Target, a DUF1311 domain-containing protein from Duganella: MRQTPRDVLPINHIRRASCIAMFLTSLVPGFSFGADECDKSFPDHMSEVQCINQLNKKLDDELNIAYKAALVVRPEKDQWDIRKNSEQLRKSQRAWLKFKEENCALIGGLEGGSNLSVSEFDSRCLQEETIARTKFLRRIANGEFGG

Starting binder, a 94-residue minibinder: SPSPEQPEQQLQMLMAQLLALENRLSRLKREEEYEEEDEEEEDESSGRGSAAAQQASERRAERIDELLKRFRALASRARRAYQELQRLQKRQHT

Backbone model:
């Protein structure tokens, strides 16, 4: 087992990426969040982007929780099949991440309009894909595909 | 005469770039977490291979740092464009 100082590389990268969401929050201080608030009109685009970014963080957290729960859903009664299932889920998740990015970039372009409009459709597509994937992962975690 | 149209177009372009950059950063964060997971799986099965994984993690960290610098610069420009738009709209109401 490799003993890597956890605080040097992986934790720092995750913390650095998370700082982006906090910076956007500072552009429009004072707004509070819920999923319903992103479905209403905003006084400006900065307020809308802030809502979208905070919703994205919530959805990503929920996805990760569901993914980790799905990875450990089986006891190792048949070690061949159970190990292949976990390995296959990891591969499927990585393929889904790439598919989501490419598919939503396509949908954003097909909707067209201004650069901001394309980016907003792209972001909404990403949210919807994440919600759908989370539901799928929860079905795996709940044992809906097997015995 | 000066008008709010040019600062408004600049603000819309900068906000589009910020959304695109946020999506790229979210992908890189997720890729880092998945690579970390793969490193843990390989360590349990073989006990080797961590040098290549560490180099890949360092390259991702450098990429994330680069994107964060660009994000901060774009956000500063967007804030200036927003303030200029507000200034021009205030002049039109006097």
């Amino acid at each position: 087992m490799r003993q890597t100082p956890r605080d040097v590389l992986p934790i720092n990268h995750i913390r650095r990426a998370s700082c982006i969401a906090m910076f956007l929050t500072s552009l429009v201080p004072g707004f509070s969040f819920g999923a319903d608030e992103c479905d209403k009109s905003f006084p400006d685009h900065m307020s809308e982007v802030q809502c979208i970014n905070q919703l994205n963080k919530k959805l990503d957290d929920e996805l990760n929780i569901a993914y980790k729960a799905a990875l450990v859903v089986r006891p190792e009664k048949d070690q061949w099949d159970i190990r292949k299932n976990s390995e296959q889920l990891r591969k499927s998740q990585r393929a889904w991440l790439k598919f989501k990015e490419e598919n939503c970039a396509l949908i954003g372009g097909l909707e067209g309009g201004s650069n901001l409009s394309v980016s907003e459709f792209d972001s909404r597509c990403l949210q919807e894909e994440t919600i759908a994937r989370t539901k799928f992962l929860r079905r795996i975690a709940n044992g809906e595909f097997g015995g | 005469s000066p008008s709010p149209e040019q600062p408004e177009q600049q603000l819309q372009m900068l906000m589009a770039q910020l959304l695109a950059l946020e999506n790229r950063l979210s992908r890189l964060k997720r890729e880092e977490e998945y690579e970390e997971e793969d490193e843990e799986e390989e360590d349990e099965s073989s006990g080797r291979g961590s040098a290549a994984a560490q180099q890949a993690s360092e390259r991702r960290a450098e990429r994330i740092d680069e994107l964060l610098k660009r994000f901060r610069a774009l956000a500063s420009r967007a804030r200036r464009a927003y303030q200029e738009l507000q200034r021009l709209q205030k002049r039109q109401h006097t």

The starting binder laid its first helix across a largely helical site. It ran from a mostly nonpolar patch (target M46, V49 and L116), past target D60 and E101, to target Y67 and L97 and the neighbouring R90 and R94. All structures and binding effects here came from computation, not experiment. Each variant was built on, and compared with, the best design so far, and its mutations were dropped unless stated otherwise.

## Variant 1

L19->V with S57->T was expected to reduce affinity, and gave no reliable binding mode. Binder L19 had rested against target V49 and S119, while S57, in the second helix, had no stable contact. Valine is shorter and less suited to helices, which may have weakened the fit.

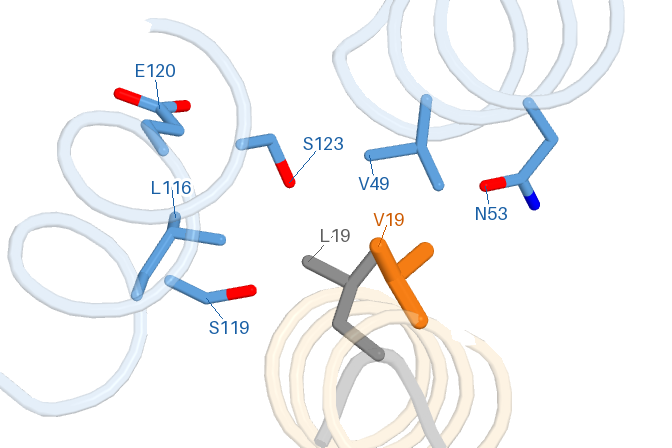
L19->V beside target V49 and S119, with the old side chain gray, the new one orange and target residues blue. Dashes in these pictures mark polar contacts in a single prediction; the text counts only contacts that most of the models share.

## Variant 2

A16->G and R27->Y together were expected to enhance affinity greatly. Glycine gave up alanine's contacts with target N115 and L116 but kept the backbone hydrogen bond to S119. Tyrosine traded a salt bridge with target E101 for packing against both E101 and L97. Binder L11, M15 and L18 also gained contacts with target M46, L27 and L24, respectively. Losing a methyl group and adding a ring may have let the helix seat better. Both mutations were carried forward.

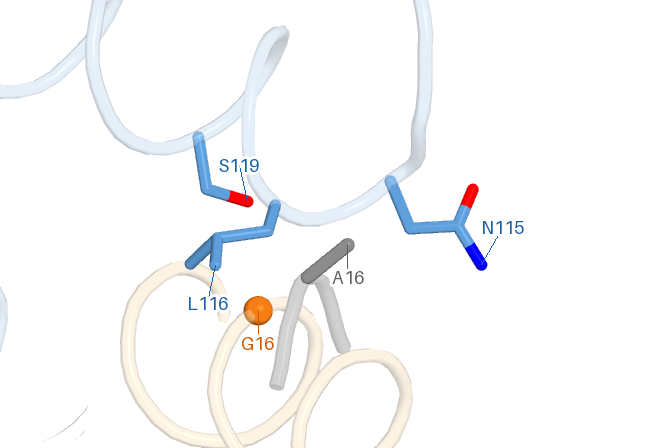
A16->G beside target N115, L116 and S119.

## Variant 3

Combining E22->V, E35->S, E37->N and L68->M was expected to reduce affinity. Serine lost the salt bridge to target R94, and asparagine the hydrogen bond to target Y67. Valine still met target I20 and L24 but not A21, while methionine preserved the contacts with target R16 and I20. The lost polar bonds were a plausible cause.

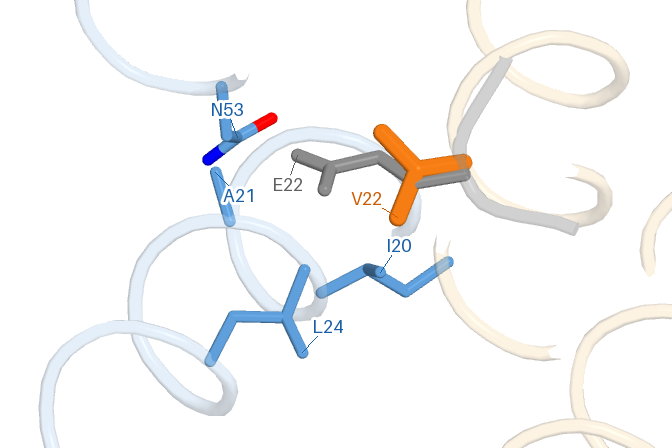
E22->V near target I20, A21 and L24.

## Variant 4

Affinity was expected to fall with K29->G and E37->K. Binder K29 had lain along target I14 and A17 and hydrogen-bonded to S18, whereas glycine hardly reached that helix. Lysine at 37 lost glutamate's contacts with target Y67 and R90, perhaps because its positive charge suited this arginine-rich end poorly.

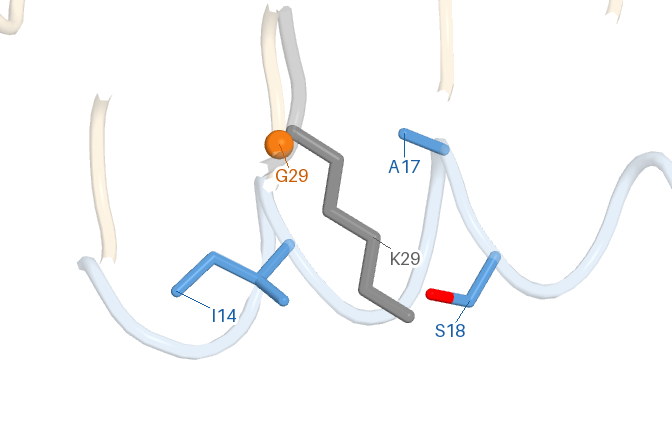
K29->G beside target I14, A17 and S18.

## Variant 5

E22->D, R30->L, A61->S and D65->E were expected to leave affinity about unchanged. The binder repositioned, and aspartate 22 left target I20, A21 and L24 to hydrogen-bond with N53 and N56. Leucine 30 replaced polar bonds to target D60 and N64 with packing against D60, L63 and L97. Positions 61 and 65 lost target H13 and R16. Gains and losses apparently balanced, and the variant was not kept.

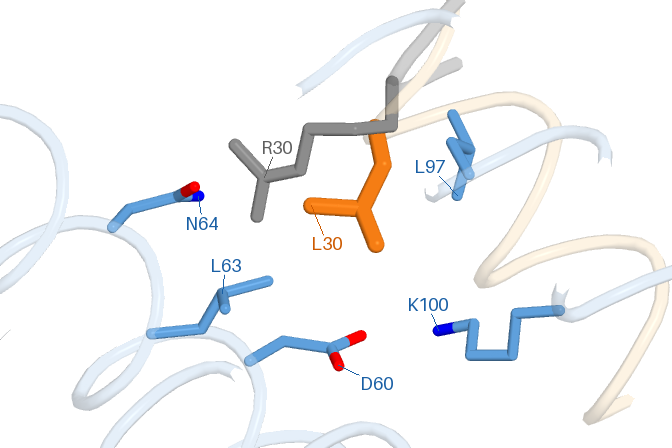
R30->L among target D60, L63, N64 and L97.

## Variant 6

Y34->V, E37->Y, L68->M and R79->A were expected to reduce affinity sharply, with no dependable complex emerging. Binder Y34 had nestled among target Y67, Q93, R94 and L97, hydrogen-bonding to Q93, and valine probably could not fill that space. The other mutations altered residues touching target Y67, R90, R16, I20 and F23, so the cause was not isolated.

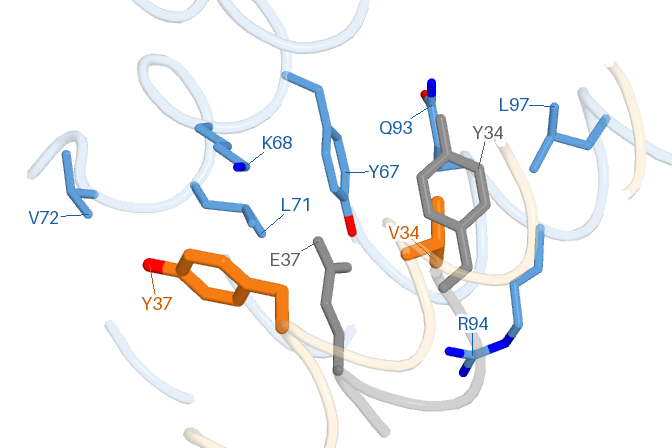
Y34->V and E37->Y near target Y67, Q93, R94 and L97.

## Variant 7

A large drop in affinity was expected from L11->P, L19->M, E22->D and L25->A. Proline, which disrupts helices, lost target M46, and alanine lost target I20. Aspartate again moved to target N53. Methionine added contacts with target V49 and E120, but the displaced binder also let go of target I14, L24 and L27, a nonpolar loss that probably mattered more.

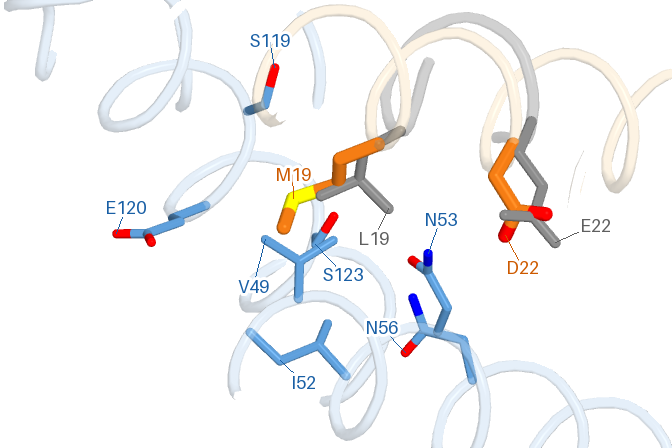
L19->M and E22->D near target V49, I52, N53 and S119.

## Variant 8

The pair Y34->H and E35->Q was expected to reduce affinity greatly, and no credible placement was found. Histidine is smaller and more polar than the tyrosine that had sat between target Y67 and L97. Glutamine removed the charge that had paired with target R94. Either change could have loosened this end.

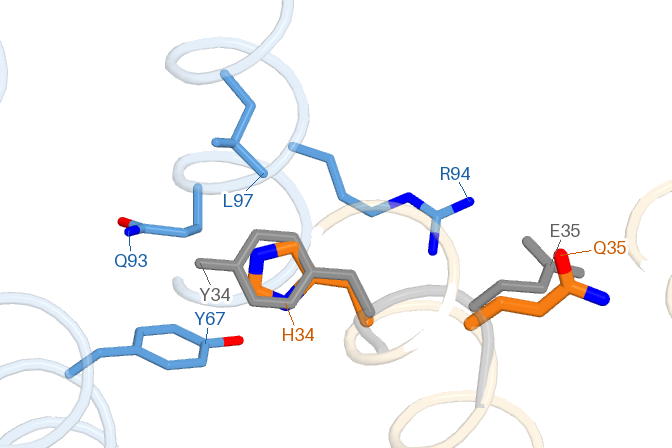
Y34->H and E35->Q near target Y67, Q93, R94 and L97.

## Variant 9

Q12->E, M13->S, L19->F and E31->M were expected to enhance affinity. Phenylalanine left leucine's partners, target I52 and S119, for L24, V49, Q50 and L116, where a ring could plausibly bury more nonpolar surface. Methionine 31 lay against target R94 and L97, after glutamate had only grazed L97. Serine 13 turned a marginal contact with target N115 into a hydrogen bond, and position 12 swapped target H45 for M46 while keeping L116. No mutation could be credited alone, and all four entered the best design so far.

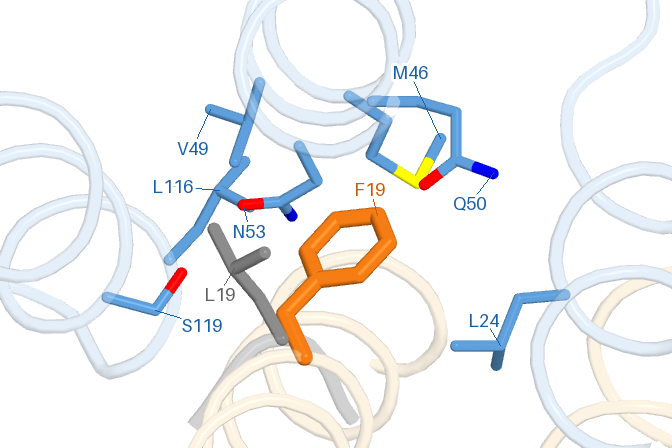
L19->F among target L24, V49, Q50 and L116.

## Variant 10

With L25->S, E32->D, E58->D and R79->E, affinity was expected to decline. Binder L25 had brushed target A17 and I20, E32 had met target P10, and R79 had skimmed target F23 and L27. Their replacements did not engage, and position 58 stayed out of contact. Binder L18 and F71 both lost target L24, suggesting that polar replacements loosened this nonpolar face.

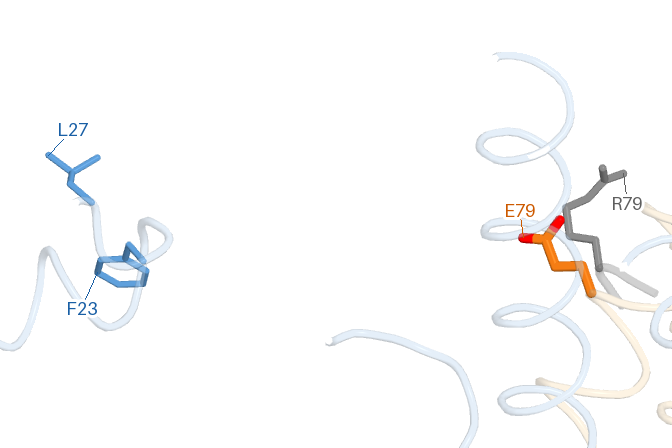
R79->E near target F23 and L27.

## Variant 11

S13->N, Q17->D, F19->W and Q54->M were expected to reduce affinity substantially. The hydrogen bond to target N115 passed from position 13 to 17, and position 54 remained unengaged. Tryptophan added target M46 and N53 but lost L24. Its bulk may have driven the accompanying shift, which pulled the binder off target I20 and L27 too.

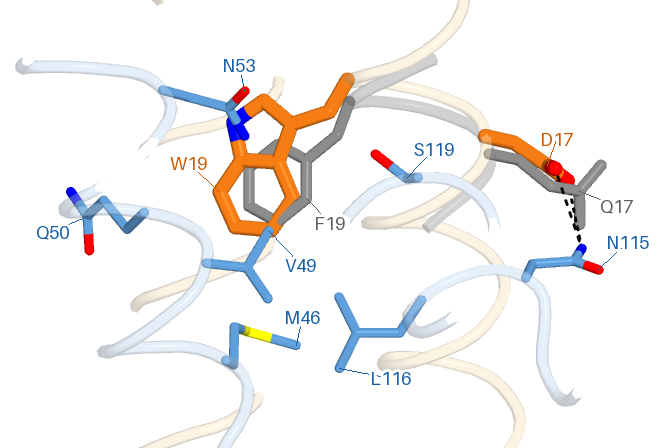
F19->W and Q17->D near target M46, V49, Q50 and N115.

## Variant 12

Much weaker affinity was expected for E32->A, I64->Y, L68->Q and F71->Q. All four positions lost their target partners: P10 for position 32, H13 for 64, R16 for 68, and I20, F23 and L24 for 71. The binder also moved. Polar glutamines were probably poor substitutes for the second helix's hydrophobic side chains.

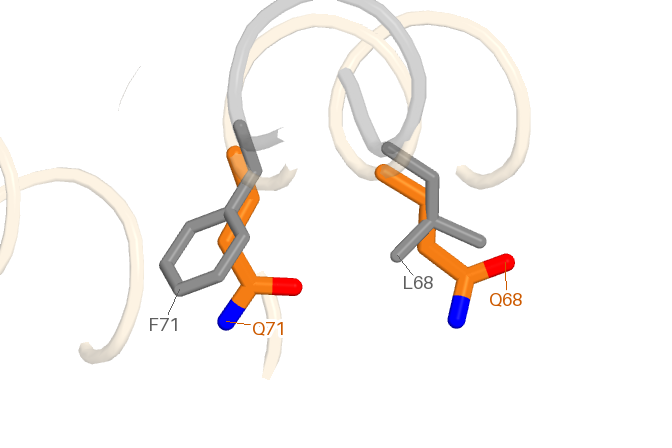
F71->Q and L68->Q, with the old binder laid onto the new pose and no target residue close enough to draw.

## Variant 13

E32->Y plus E44->K was expected to reduce affinity. Tyrosine lost glutamate's contact with target P10, and position 44 had no stable partner before or after. The binder slid, gaining a salt bridge from R30 to target D60 but losing contacts with target L24, L27 and M46. The local contacts did not explain the movement.

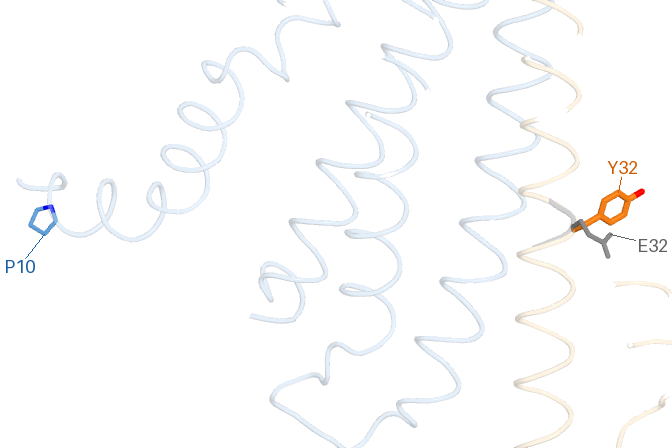
E32->Y near target P10.

## Variant 14

Lower affinity was expected from E41->V and L88->V. Valine 41 still touched target R90 but could not keep the salt bridge, and position 88 stayed off the interface. As the binder reoriented, it lost contacts with target L24 and L27, and its R72 approached target K57, a likely repulsion.

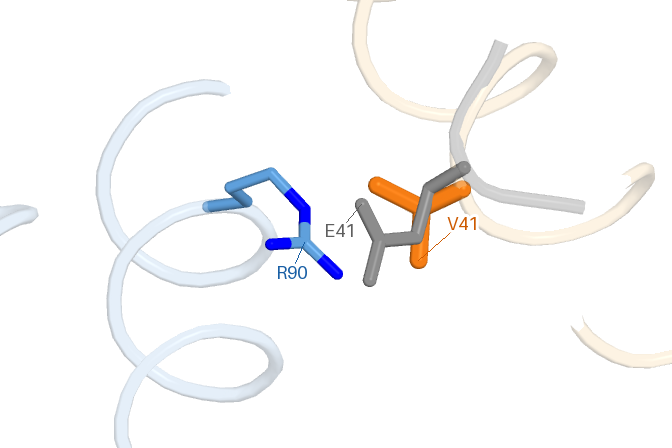
E41->V beside target R90.

## Variant 15

N23->H, R24->I, Y27->F and D38->Y were expected to reduce affinity severely, leaving no trustworthy model of the complex. Binder N23 had hydrogen-bonded to target S123, R24 had paired with target E101 and E102, and D38 with target R94. Y27 had lain across target L97, K98 and E101. Removing both charges probably cost more than removing tyrosine's hydroxyl, though this was not tested separately.

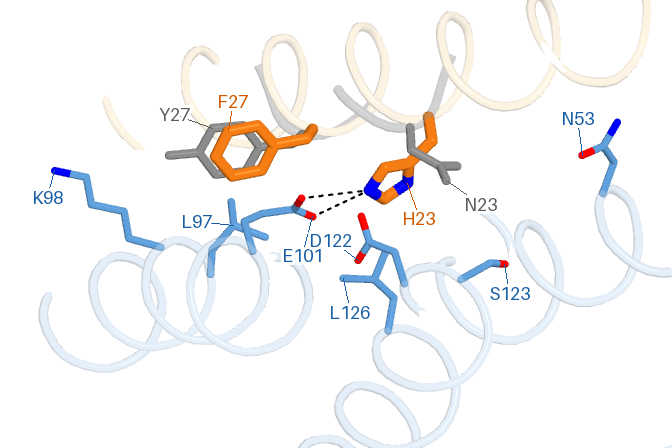
N23->H and Y27->F near target L97, E101, S123 and L126.

## Variant 16

The mutations L18->V and E44->K were expected to reduce affinity. Valine no longer reached target L24, and position 44 again made no lasting contact. The binder settled differently, with its M15, F19 and E22 losing target L27, L24 and I20, respectively. The shorter side chain may have been responsible, but E44->K was shared with variant 13 and could also have contributed.

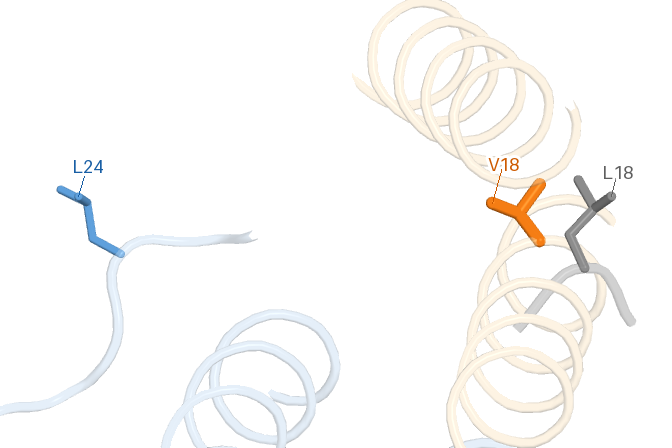
L18->V beside target L24.

## Variant 17

Little change in affinity was expected from E32->D, Y34->W, E37->W and D38->E. Tryptophan 34 kept target Y67, Q93 and L97, exchanged R94 for L63, and hydrogen-bonded to N64 instead of Q93. Tryptophan 37 replaced a hydrogen bond to target Y67 with packing against Y67, K68 and L71. Glutamate 38 retained the bridge to target R94, while aspartate 32 lost target P10. This end seemed to tolerate large rings, but the variant was not kept.

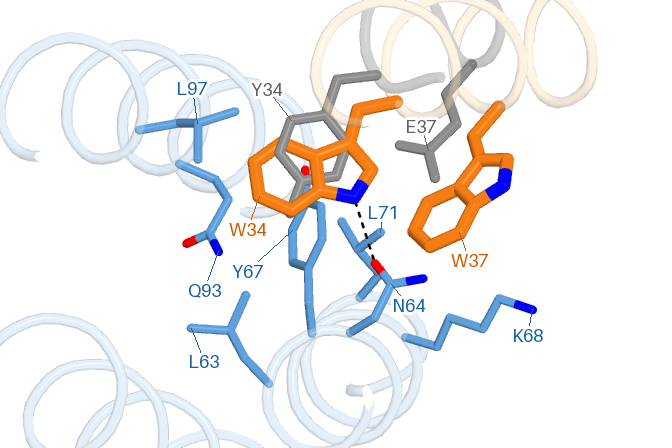
Y34->W and E37->W among target L63, N64, Y67, K68 and L71.

## Variant 18

D38->E, Q54->E, F71->E and Y82->R were expected to reduce affinity greatly. Position 38 kept its bridge to target R94, and position 54 remained free. Glutamate 71 lost target I20, F23 and L24, while arginine 82 abandoned target L27 and P29 for a salt bridge with D44. The binder shifted, probably because charges could not replace rings on this hydrophobic surface.

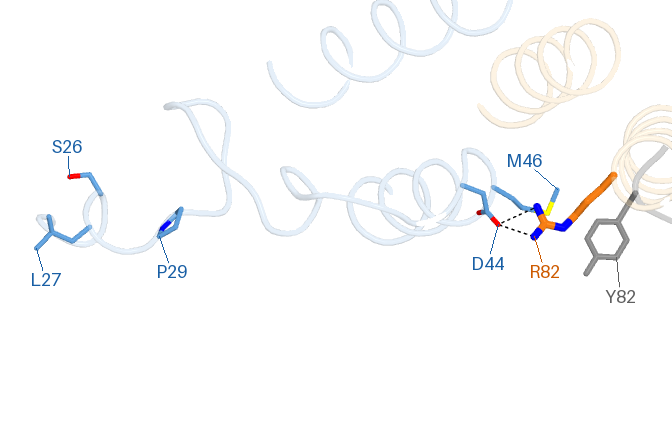
Y82->R near target L27, P29 and D44.

## What the predictions favor

The best design overall was variant 9, carrying Q12->E, M13->S, A16->G, L19->F, R27->Y and E31->M. Its interface was modelled with confidence, and it was expected to bind far more tightly than the start.

Final binder: SPSPEQPEQQLESLMGQLFALENRLSYLKRMEEYEEEDEEEEDESSGRGSAAAQQASERRAERIDELLKRFRALASRARRAYQELQRLQKRQHT

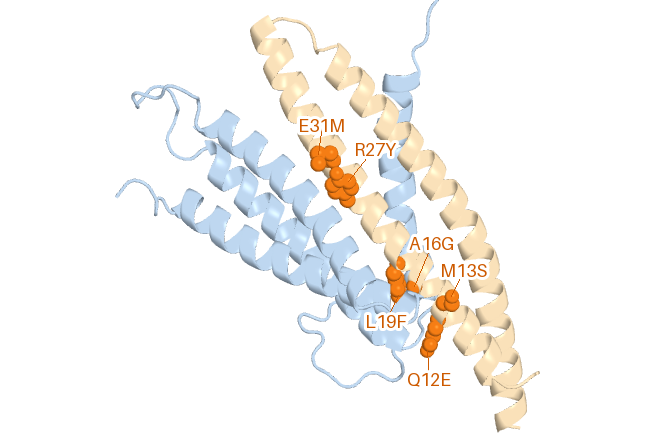
The whole final complex, with the target pale blue, the binder pale orange and side chains that differ from the start as orange spheres.

The predictions favor hydrophobic coverage of target I20, F23, L24, L27, M46 and V49, supplied by binder L11, M15, L18, F19, F71 and Y82. Along the first helix, they favor glycine at 16, a hydrogen-bonding residue at 13 for target N115, and arginine at 24 for target E101 and E102. Around target L97 they favor tyrosine at 27, methionine at 31 and a large aromatic at 34, either tyrosine or tryptophan. Acidic residues at 35, 38 and 41 complement target R90 and R94.

Because mutations always came in groups, these single-position preferences remain inferences. The predictions argue against shrinking position 34, replacing F19 with tryptophan, making positions 71 or 82 polar or charged, and stripping charge from the salt bridges to target R90 and R94. Above all, they disfavor gaining new contacts at the expense of those around target L24 and L27.